# Designing a minibinder for type-5 uracil-DNA glycosylase

The target is bacterial type-5 uracil-DNA glycosylase: MREKKSEALADHQPWAALQAEIVACRRCPRLVAWREAVAQQKVARFCDQLYWGRPVPGFGDVQARLWVIGLAPAAHGGNRTGRVFTGDPSGDWLFRALRRARFANQPISLHREDGLQLRDCYISAVMRCAPPQNRPTAAEAKTCLGYLRQELELLTQVRVILALDHNHMPWP

The starting binder is: DRDFYIIFVDRYDRDRDRDRDRDRDRDRLVVRVIDYRGDRPTVTEHRFAANPSSMIRVILIAVELMRAAPDR

Co-folded model of the target and the binder:
Amino acid sequence: MREKKSEALADHQPWAALQAEIVACRRCPRLVAWREAVAQQKVARFCDQLYWGRPVPGFGDVQARLWVIGLAPAAHGGNRTGRVFTGDPSGDWLFRALRRARFANQPISLHREDGLQLRDCYISAVMRCAPPQNRPTAAEAKTCLGYLRQELELLTQVRVILALDHNHMPWP
Amino acid sequence: DRDFYIIFVDRYDRDRDRDRDRDRDRDRLVVRVIDYRGDRPTVTEHRFAANPSSMIRVILIAVELMRAAPDR
């Protein structure tokens, strides 16, 4: 039993390592400064909350066939809640649609411990840190893209990628 | 070895302040489905009104693509 259990845990190690690397990342000084400043200053409606203020990892089913990719966490959305598409109105219609199509167990996403579970769907963003004005530089995007590539290597069952482009979406 | 589709969702005709929103009712989601399963990528385009209900339409396109399997 111990040997089998250890082997099973090793099979999930690459995801744990990627998540830890993302959350600990400080490679873009401008984005680090911004995400942390926003998390300290806050806005009035969230002034009593503890912000995540760190890079935001992806979440969902690691065996997913559907991968939803956003551009970046919002300053008072994912940067506050620690979950992509969570904490501002721009993500609400995504989760309702995911529930209707049976990719989610509930139609809302409020915070990391609200019971939301994705089935056959994984969600992440190109940028892991909230950028000023929702506009990362090209160099910052290139630097951060490495995490998306690592996710692609681990998401071996993905058949459809849904990329939500920032150019014309209210959400970043 | 991996064959997949990419669906890009772009909001058309915006991102300027200018009177370019002359026809705000023309805000559209332009959905491009790129099929990478063949020798060269092929592109299919759909246009929807830019509103929350269009997201379920986009997700349903993804569901159809996942069901189609490599060789229906």

All structures and changes in binding described here are computed predictions, not measurements.

## The helix and the paired strand

Q: Binder helix residue Met55 rests against target Trp93, Leu94, Ala97 and Leu164. Would p.Met55Leu be expected to raise or lower binding?

A: Raise it, most likely. This design becomes the baseline, the best so far, on which replacements are made. Leucine trades target Leu164 for Trp171 and keeps the other contacts. Its less flexible hydrophobic side chain may suit this nonpolar patch.

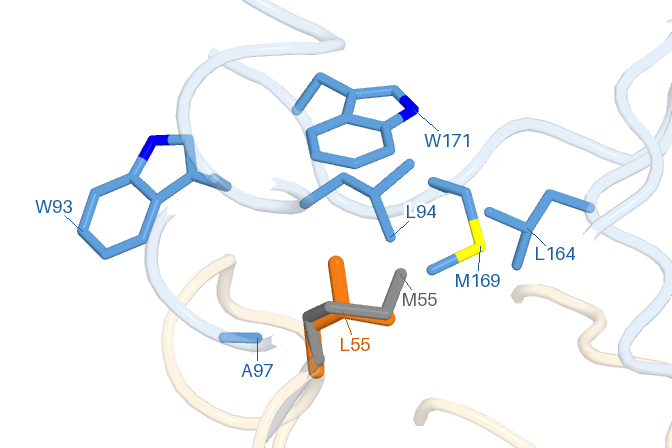
Replacement p.Met55Leu, with the old side chain gray, the new one orange and target residues, including Trp93, Leu94 and Trp171, blue. In every panel, a dashed line is a polar contact in that particular model; a bond that most other predictions lack is treated as absent in the text.

Q: Phe8, on the binder strand that pairs with the target, contacts target Ala163. What would you expect from p.Phe8His?

A: Expect roughly unchanged binding, so the baseline stays. Histidine only grazes Ala163, suggesting that this side-chain contact contributes little.

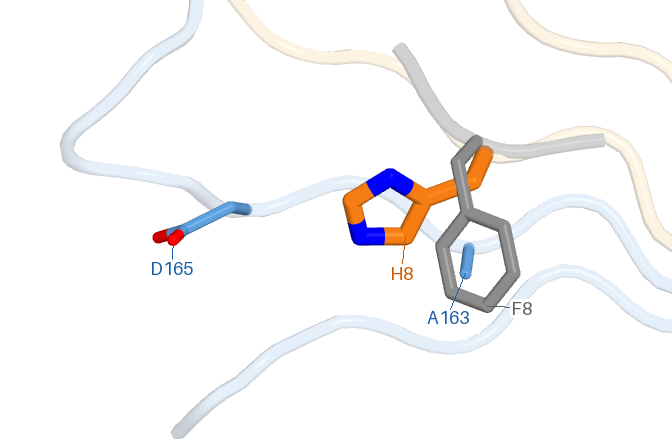
Replacement p.Phe8His beside target Ala163 and Asp165.

Q: Farther along that strand, Arg11 lies against target His168. Briefly: p.Arg11Tyr and binding?

A: No clear effect is predicted, and Arg11 stays. Tyrosine meets target Pro170 instead, while binder Leu29 shifts from Pro170 to target Trp171, perhaps an even exchange.

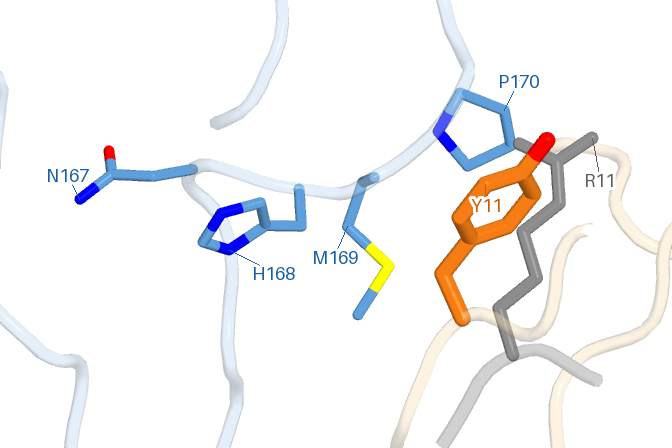
Replacement p.Arg11Tyr near target His168 and Pro170.

## Along the helix face

Q: Binder helix residue Met66 nestles among target Arg65, Leu66, Phe103 and Val160, while binder loop residue Asp3 has no steady partner. Is it true that p.Asp3Glu/p.Met66Pro would leave binding unaffected?

A: No, predicted binding drops sharply, and the baseline stays. Glu3 skims target Arg159, and Pro66 retains only Val160. Proline probably costs packing and distorts the helix, though neither replacement is tried alone.

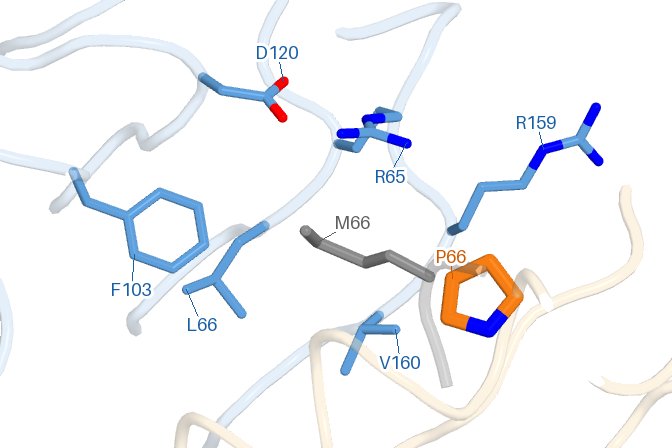
Replacement p.Met66Pro among target Arg65, Leu66, Phe103 and Val160.

Q: Binder loop residue Arg2 hydrogen-bonds to the backbone of target Leu152, Leu155 and Val158 and touches Thr156; binder Met66 fills the pocket just described. How does p.Arg2His/p.Met66Arg alter recognition of the target?

A: Predicted recognition worsens greatly, and both are discarded. His2 has no lasting contact, and binder Tyr5 loses its packing against target Val160. Arg66 gains a salt bridge to target Asp120, but leaves Leu66 and Val160 and sits near the target's positive Arg65. Lost packing, repulsion and lost hydrogen bonds could all contribute.

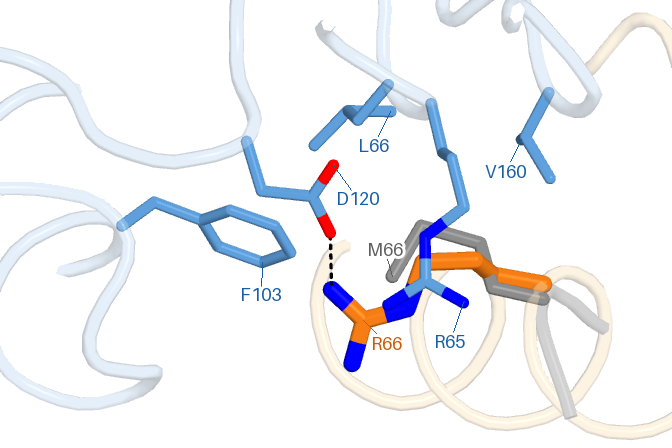
Replacement p.Met66Arg with target Arg65, Phe103 and Asp120.

Q: Binder Leu55 touches target Trp93, Leu94, Ala97 and Trp171. Could you tell me whether p.Leu55Glu makes a weaker binder?

A: Yes, a weaker one is predicted, so leucine stays. Glutamate keeps only Trp93, which binder Pro52 no longer touches. Binder Val9 and Asp10 gain hydrogen bonds to the target backbone, but these apparently cannot offset putting a charge in a hydrophobic patch.

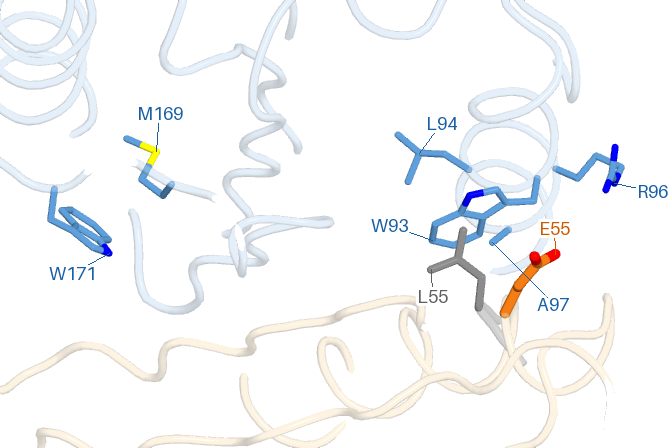
Replacement p.Leu55Glu facing target Trp93, Leu94, Ala97 and Trp171.

Q: Binder strand residue Asp10 lies near the like-charged target Asp165, and Pro52, early in the binder helix, leans on target Trp93. Relative to the baseline, would p.Asp10Glu/p.Pro52Trp be expected to raise or lower binding?

A: Lower it, most likely by a lot; neither is kept. Glu10 remains near Asp165, while Trp52 reaches target Arg96 as well as Trp93. Binder Leu29 loses target Pro170 and some hydrogen bonds shift, but the contacts do not readily explain so large a drop.

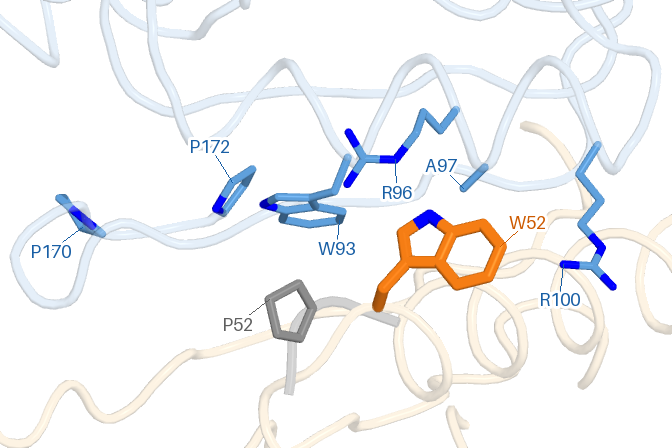
Replacement p.Pro52Trp near target Trp93 and Arg96.

Q: What would you expect if binder Pro52, against target Trp93, were changed alone by p.Pro52Leu?

A: Expect weaker binding; proline stays. Leucine still touches Trp93, but binder Val58 loses target Leu162. Compact, rigid proline may position the start of the helix better than larger residues do, which would also fit the tryptophan design.

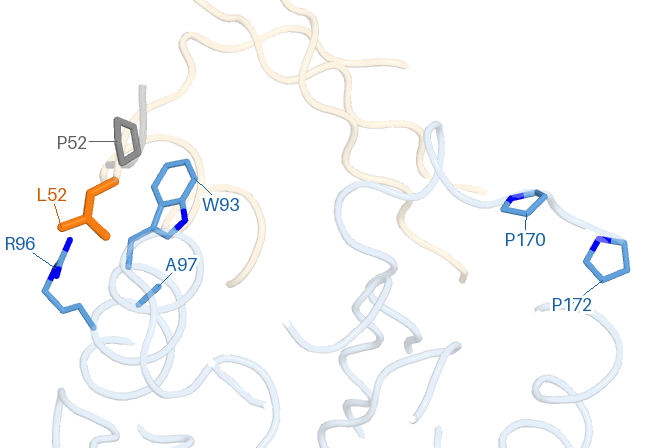
Replacement p.Pro52Leu near target Trp93, Arg96 and Ala97.

Q: In the binder helix, Ile59 contacts target Phe103, and Leu65 just reaches target Val160. Briefly: p.Ile59Thr/p.Leu65Asp and binding?

A: The pair is predicted to impair it severely and is dropped. The binder cannot be placed reliably on the target, so its new contacts are unknown. Making both hydrophobic positions polar may disrupt the interface, the binder's fold or both.

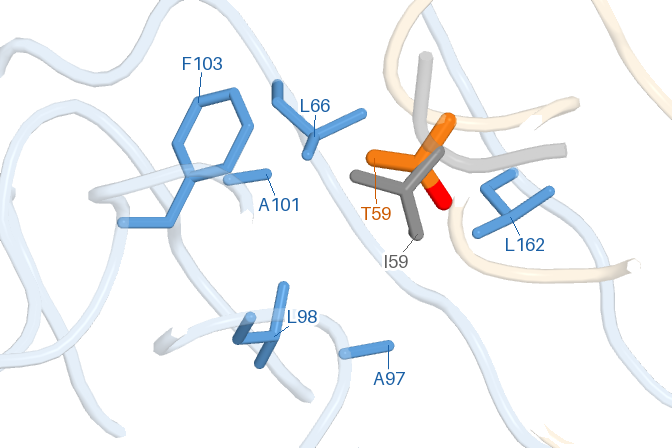
Replacement p.Ile59Thr with target Ala97, Phe103 and Leu162.

## The loops and neighbouring strands

Q: Asp3, in the binder's N-terminal loop, has no steady target contact. Is it true that p.Asp3Ile would leave binding unaffected?

A: No, predicted binding rises, and this design becomes the baseline. Isoleucine settles against target Leu152, Val158 and Ile161. Binder Phe4 trades packing on Ile161 for a backbone hydrogen bond with target Arg159, and binder Ala62 meets target Leu66. The new hydrophobic anchor probably helps extend the strand pairing.

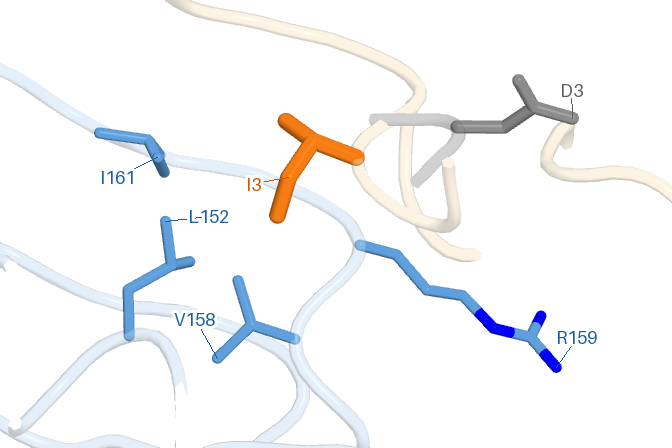
Replacement p.Asp3Ile among target Leu152, Val158 and Ile161.

Q: Binder Arg2 now hydrogen-bonds to the backbone of target Leu152, Leu155 and Thr156, and binder Ile59 touches target Phe103. How does p.Arg2Pro/p.Ile59Gly alter recognition?

A: Modelled recognition becomes far worse, and the baseline stays. Pro2 only brushes target Val158 and Arg159, and Gly59 has no steady partner. Binder Leu55 and Ala62 lose target Leu94 and Leu66, respectively. Proline cannot donate arginine's hydrogen bonds, and glycine may leave a cavity and loosen the helix; either could be responsible.

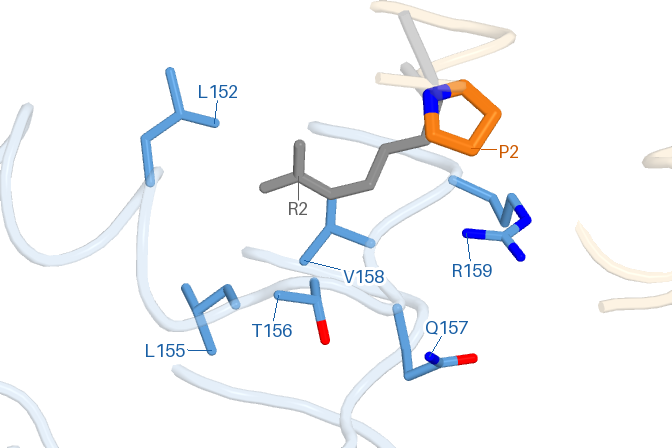
Replacement p.Arg2Pro beside target Leu152, Leu155, Thr156 and Val158.

Q: Asp23, in another binder loop, makes no lasting target contact. I wonder, does p.Asp23Arg make a weaker binder?

A: Not weaker, just about equivalent in the prediction, so Asp23 stays. Arginine finds no partner either, which probably explains why reversing the charge matters so little.

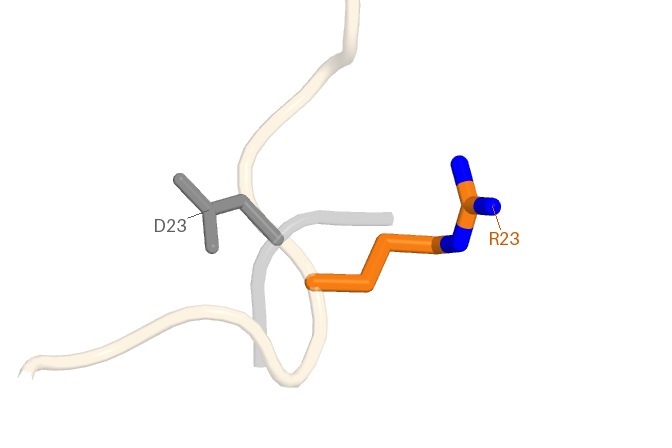
Replacement p.Asp23Arg, with no target residue close enough to draw.

Q: Binder Arg2 bonds to the target backbone at Leu152, Leu155 and Thr156. Would p.Arg2Phe alone be expected to raise or lower binding?

A: Lower it, most likely, so arginine stays. Phenylalanine makes only glancing contact with target Val158 and Arg159, and binder Ala62 loses target Leu66. Like histidine and proline here, it seems to give up arginine's contacts with little in return.

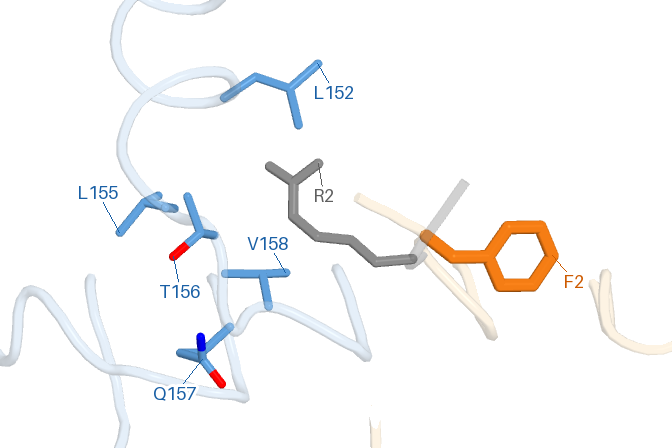
Replacement p.Arg2Phe near target Leu152, Leu155, Thr156 and Val158.

Q: Binder strand residue Phe8 rests on target Ala163. What would you expect from p.Phe8Leu?

A: Expect about the same binding, with no change of baseline. Leucine scarcely reaches Ala163; binder Ile59 gains target Ala97, while binder Ala69 loses target Arg159. Together with histidine, this suggests a tolerant position.

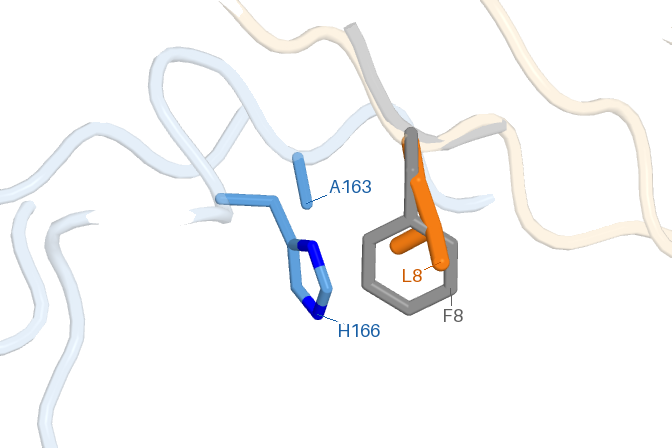
Replacement p.Phe8Leu beside target Ala163 and His166.

Q: Leu29, on the binder's second strand, touches target Pro170. Briefly: p.Leu29Phe and binding?

A: It impairs predicted binding and is not kept. Phenylalanine holds no steady target contact, and binder Ala62 loses target Leu66. The larger, flat ring may not fit where leucine does.

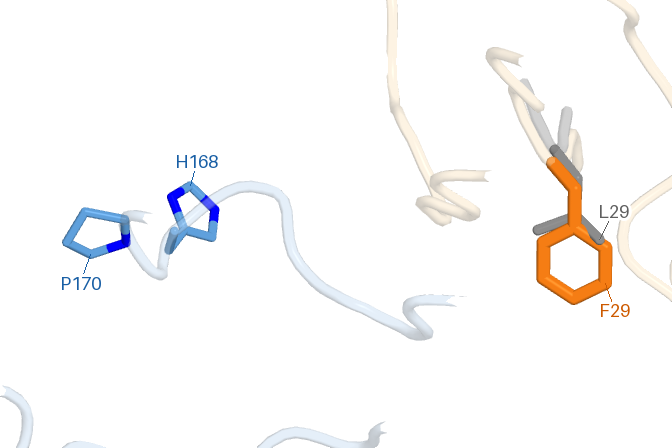
Replacement p.Leu29Phe near target His168 and Pro170.

Q: Binder Asp1 has no steady partner, while binder strand residue Tyr5 touches target Val160 and pairs its backbone with target Arg159 and Ile161. Is it true that p.Asp1Ser/p.Tyr5Phe would leave binding unaffected?

A: No, computed binding rises, and both enter the baseline. Ser1 meets target Thr156, and Phe5 keeps tyrosine's contacts. Binder Arg2 loses its hydrogen bonds to the target backbone, so these appear dispensable in this setting. The gain could come from serine's contact, from removing a hydroxyl beside nonpolar Val160, or from both.

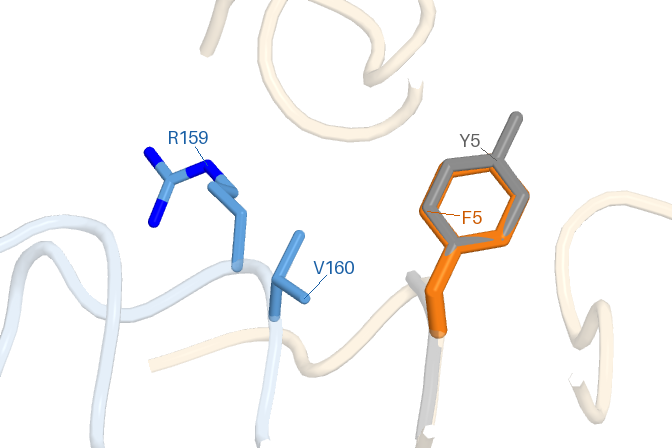
Replacement p.Tyr5Phe beside target Arg159 and Val160.

Q: Binder Asp10 now touches target His166 and Asn167 and hydrogen-bonds to their backbone; Pro70, in the binder's tail, grazes target Arg159. How does p.Asp10Thr/p.Pro70Tyr alter recognition?

A: Predicted recognition is essentially unchanged, so neither is kept. Thr10 only skims target His168, while Tyr70 lies against target Arg65. Binder Ile3 gains target Arg159, and binder Ile7 loses target Val160. Gains and losses may cancel.

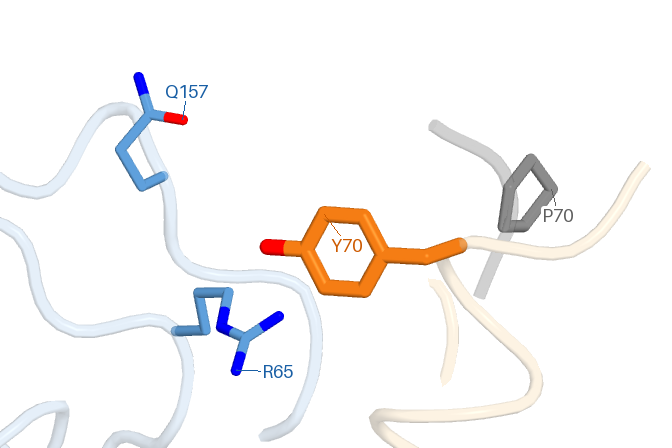
Replacement p.Pro70Tyr with target Arg65 and Gln157.

## The whole interface

The best design carries p.Asp1Ser/p.Asp3Ile/p.Tyr5Phe/p.Met55Leu. It is predicted to bind far better than the starting binder, and its interface is modelled with confidence.

Its sequence is: SRIFFIIFVDRYDRDRDRDRDRDRDRDRLVVRVIDYRGDRPTVTEHRFAANPSSLIRVILIAVELMRAAPDR

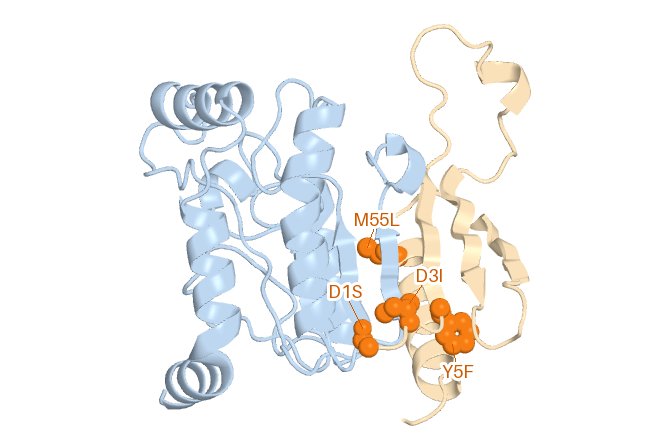
The final complex, with the target pale blue, the binder pale orange and side chains that differ from the start as orange spheres.

The predictions favor a binder that pairs its backbone with the target from Arg159 to His166, using binder Phe4, Phe5, Ile7 and Val9, with hydrophobic side chains along the way. Just before this stretch, they prefer hydrophobic Ile3 to aspartate, against target Val158 and Ile161. Binder Ser1 and Phe5 are supported only as a pair, and arginine fares better than phenylalanine at position 2. Binder positions 8, 11 and 23 tolerate the replacements tried.

On the binder helix, the predictions favor compact Pro52 against target Trp93, aliphatic Leu55 against target Trp93 and Leu94, hydrophobic Ile59 against target Ala97 and Phe103, and long, nonpolar Met66 among target Leu66, Phe103 and Val160. They argue against a negative charge at binder position 55, bulk at 52 and phenylalanine at 29. Small or polar residues at 59, aspartate at 65, and proline or arginine at 66 also look best avoided, though that evidence comes only from paired replacements.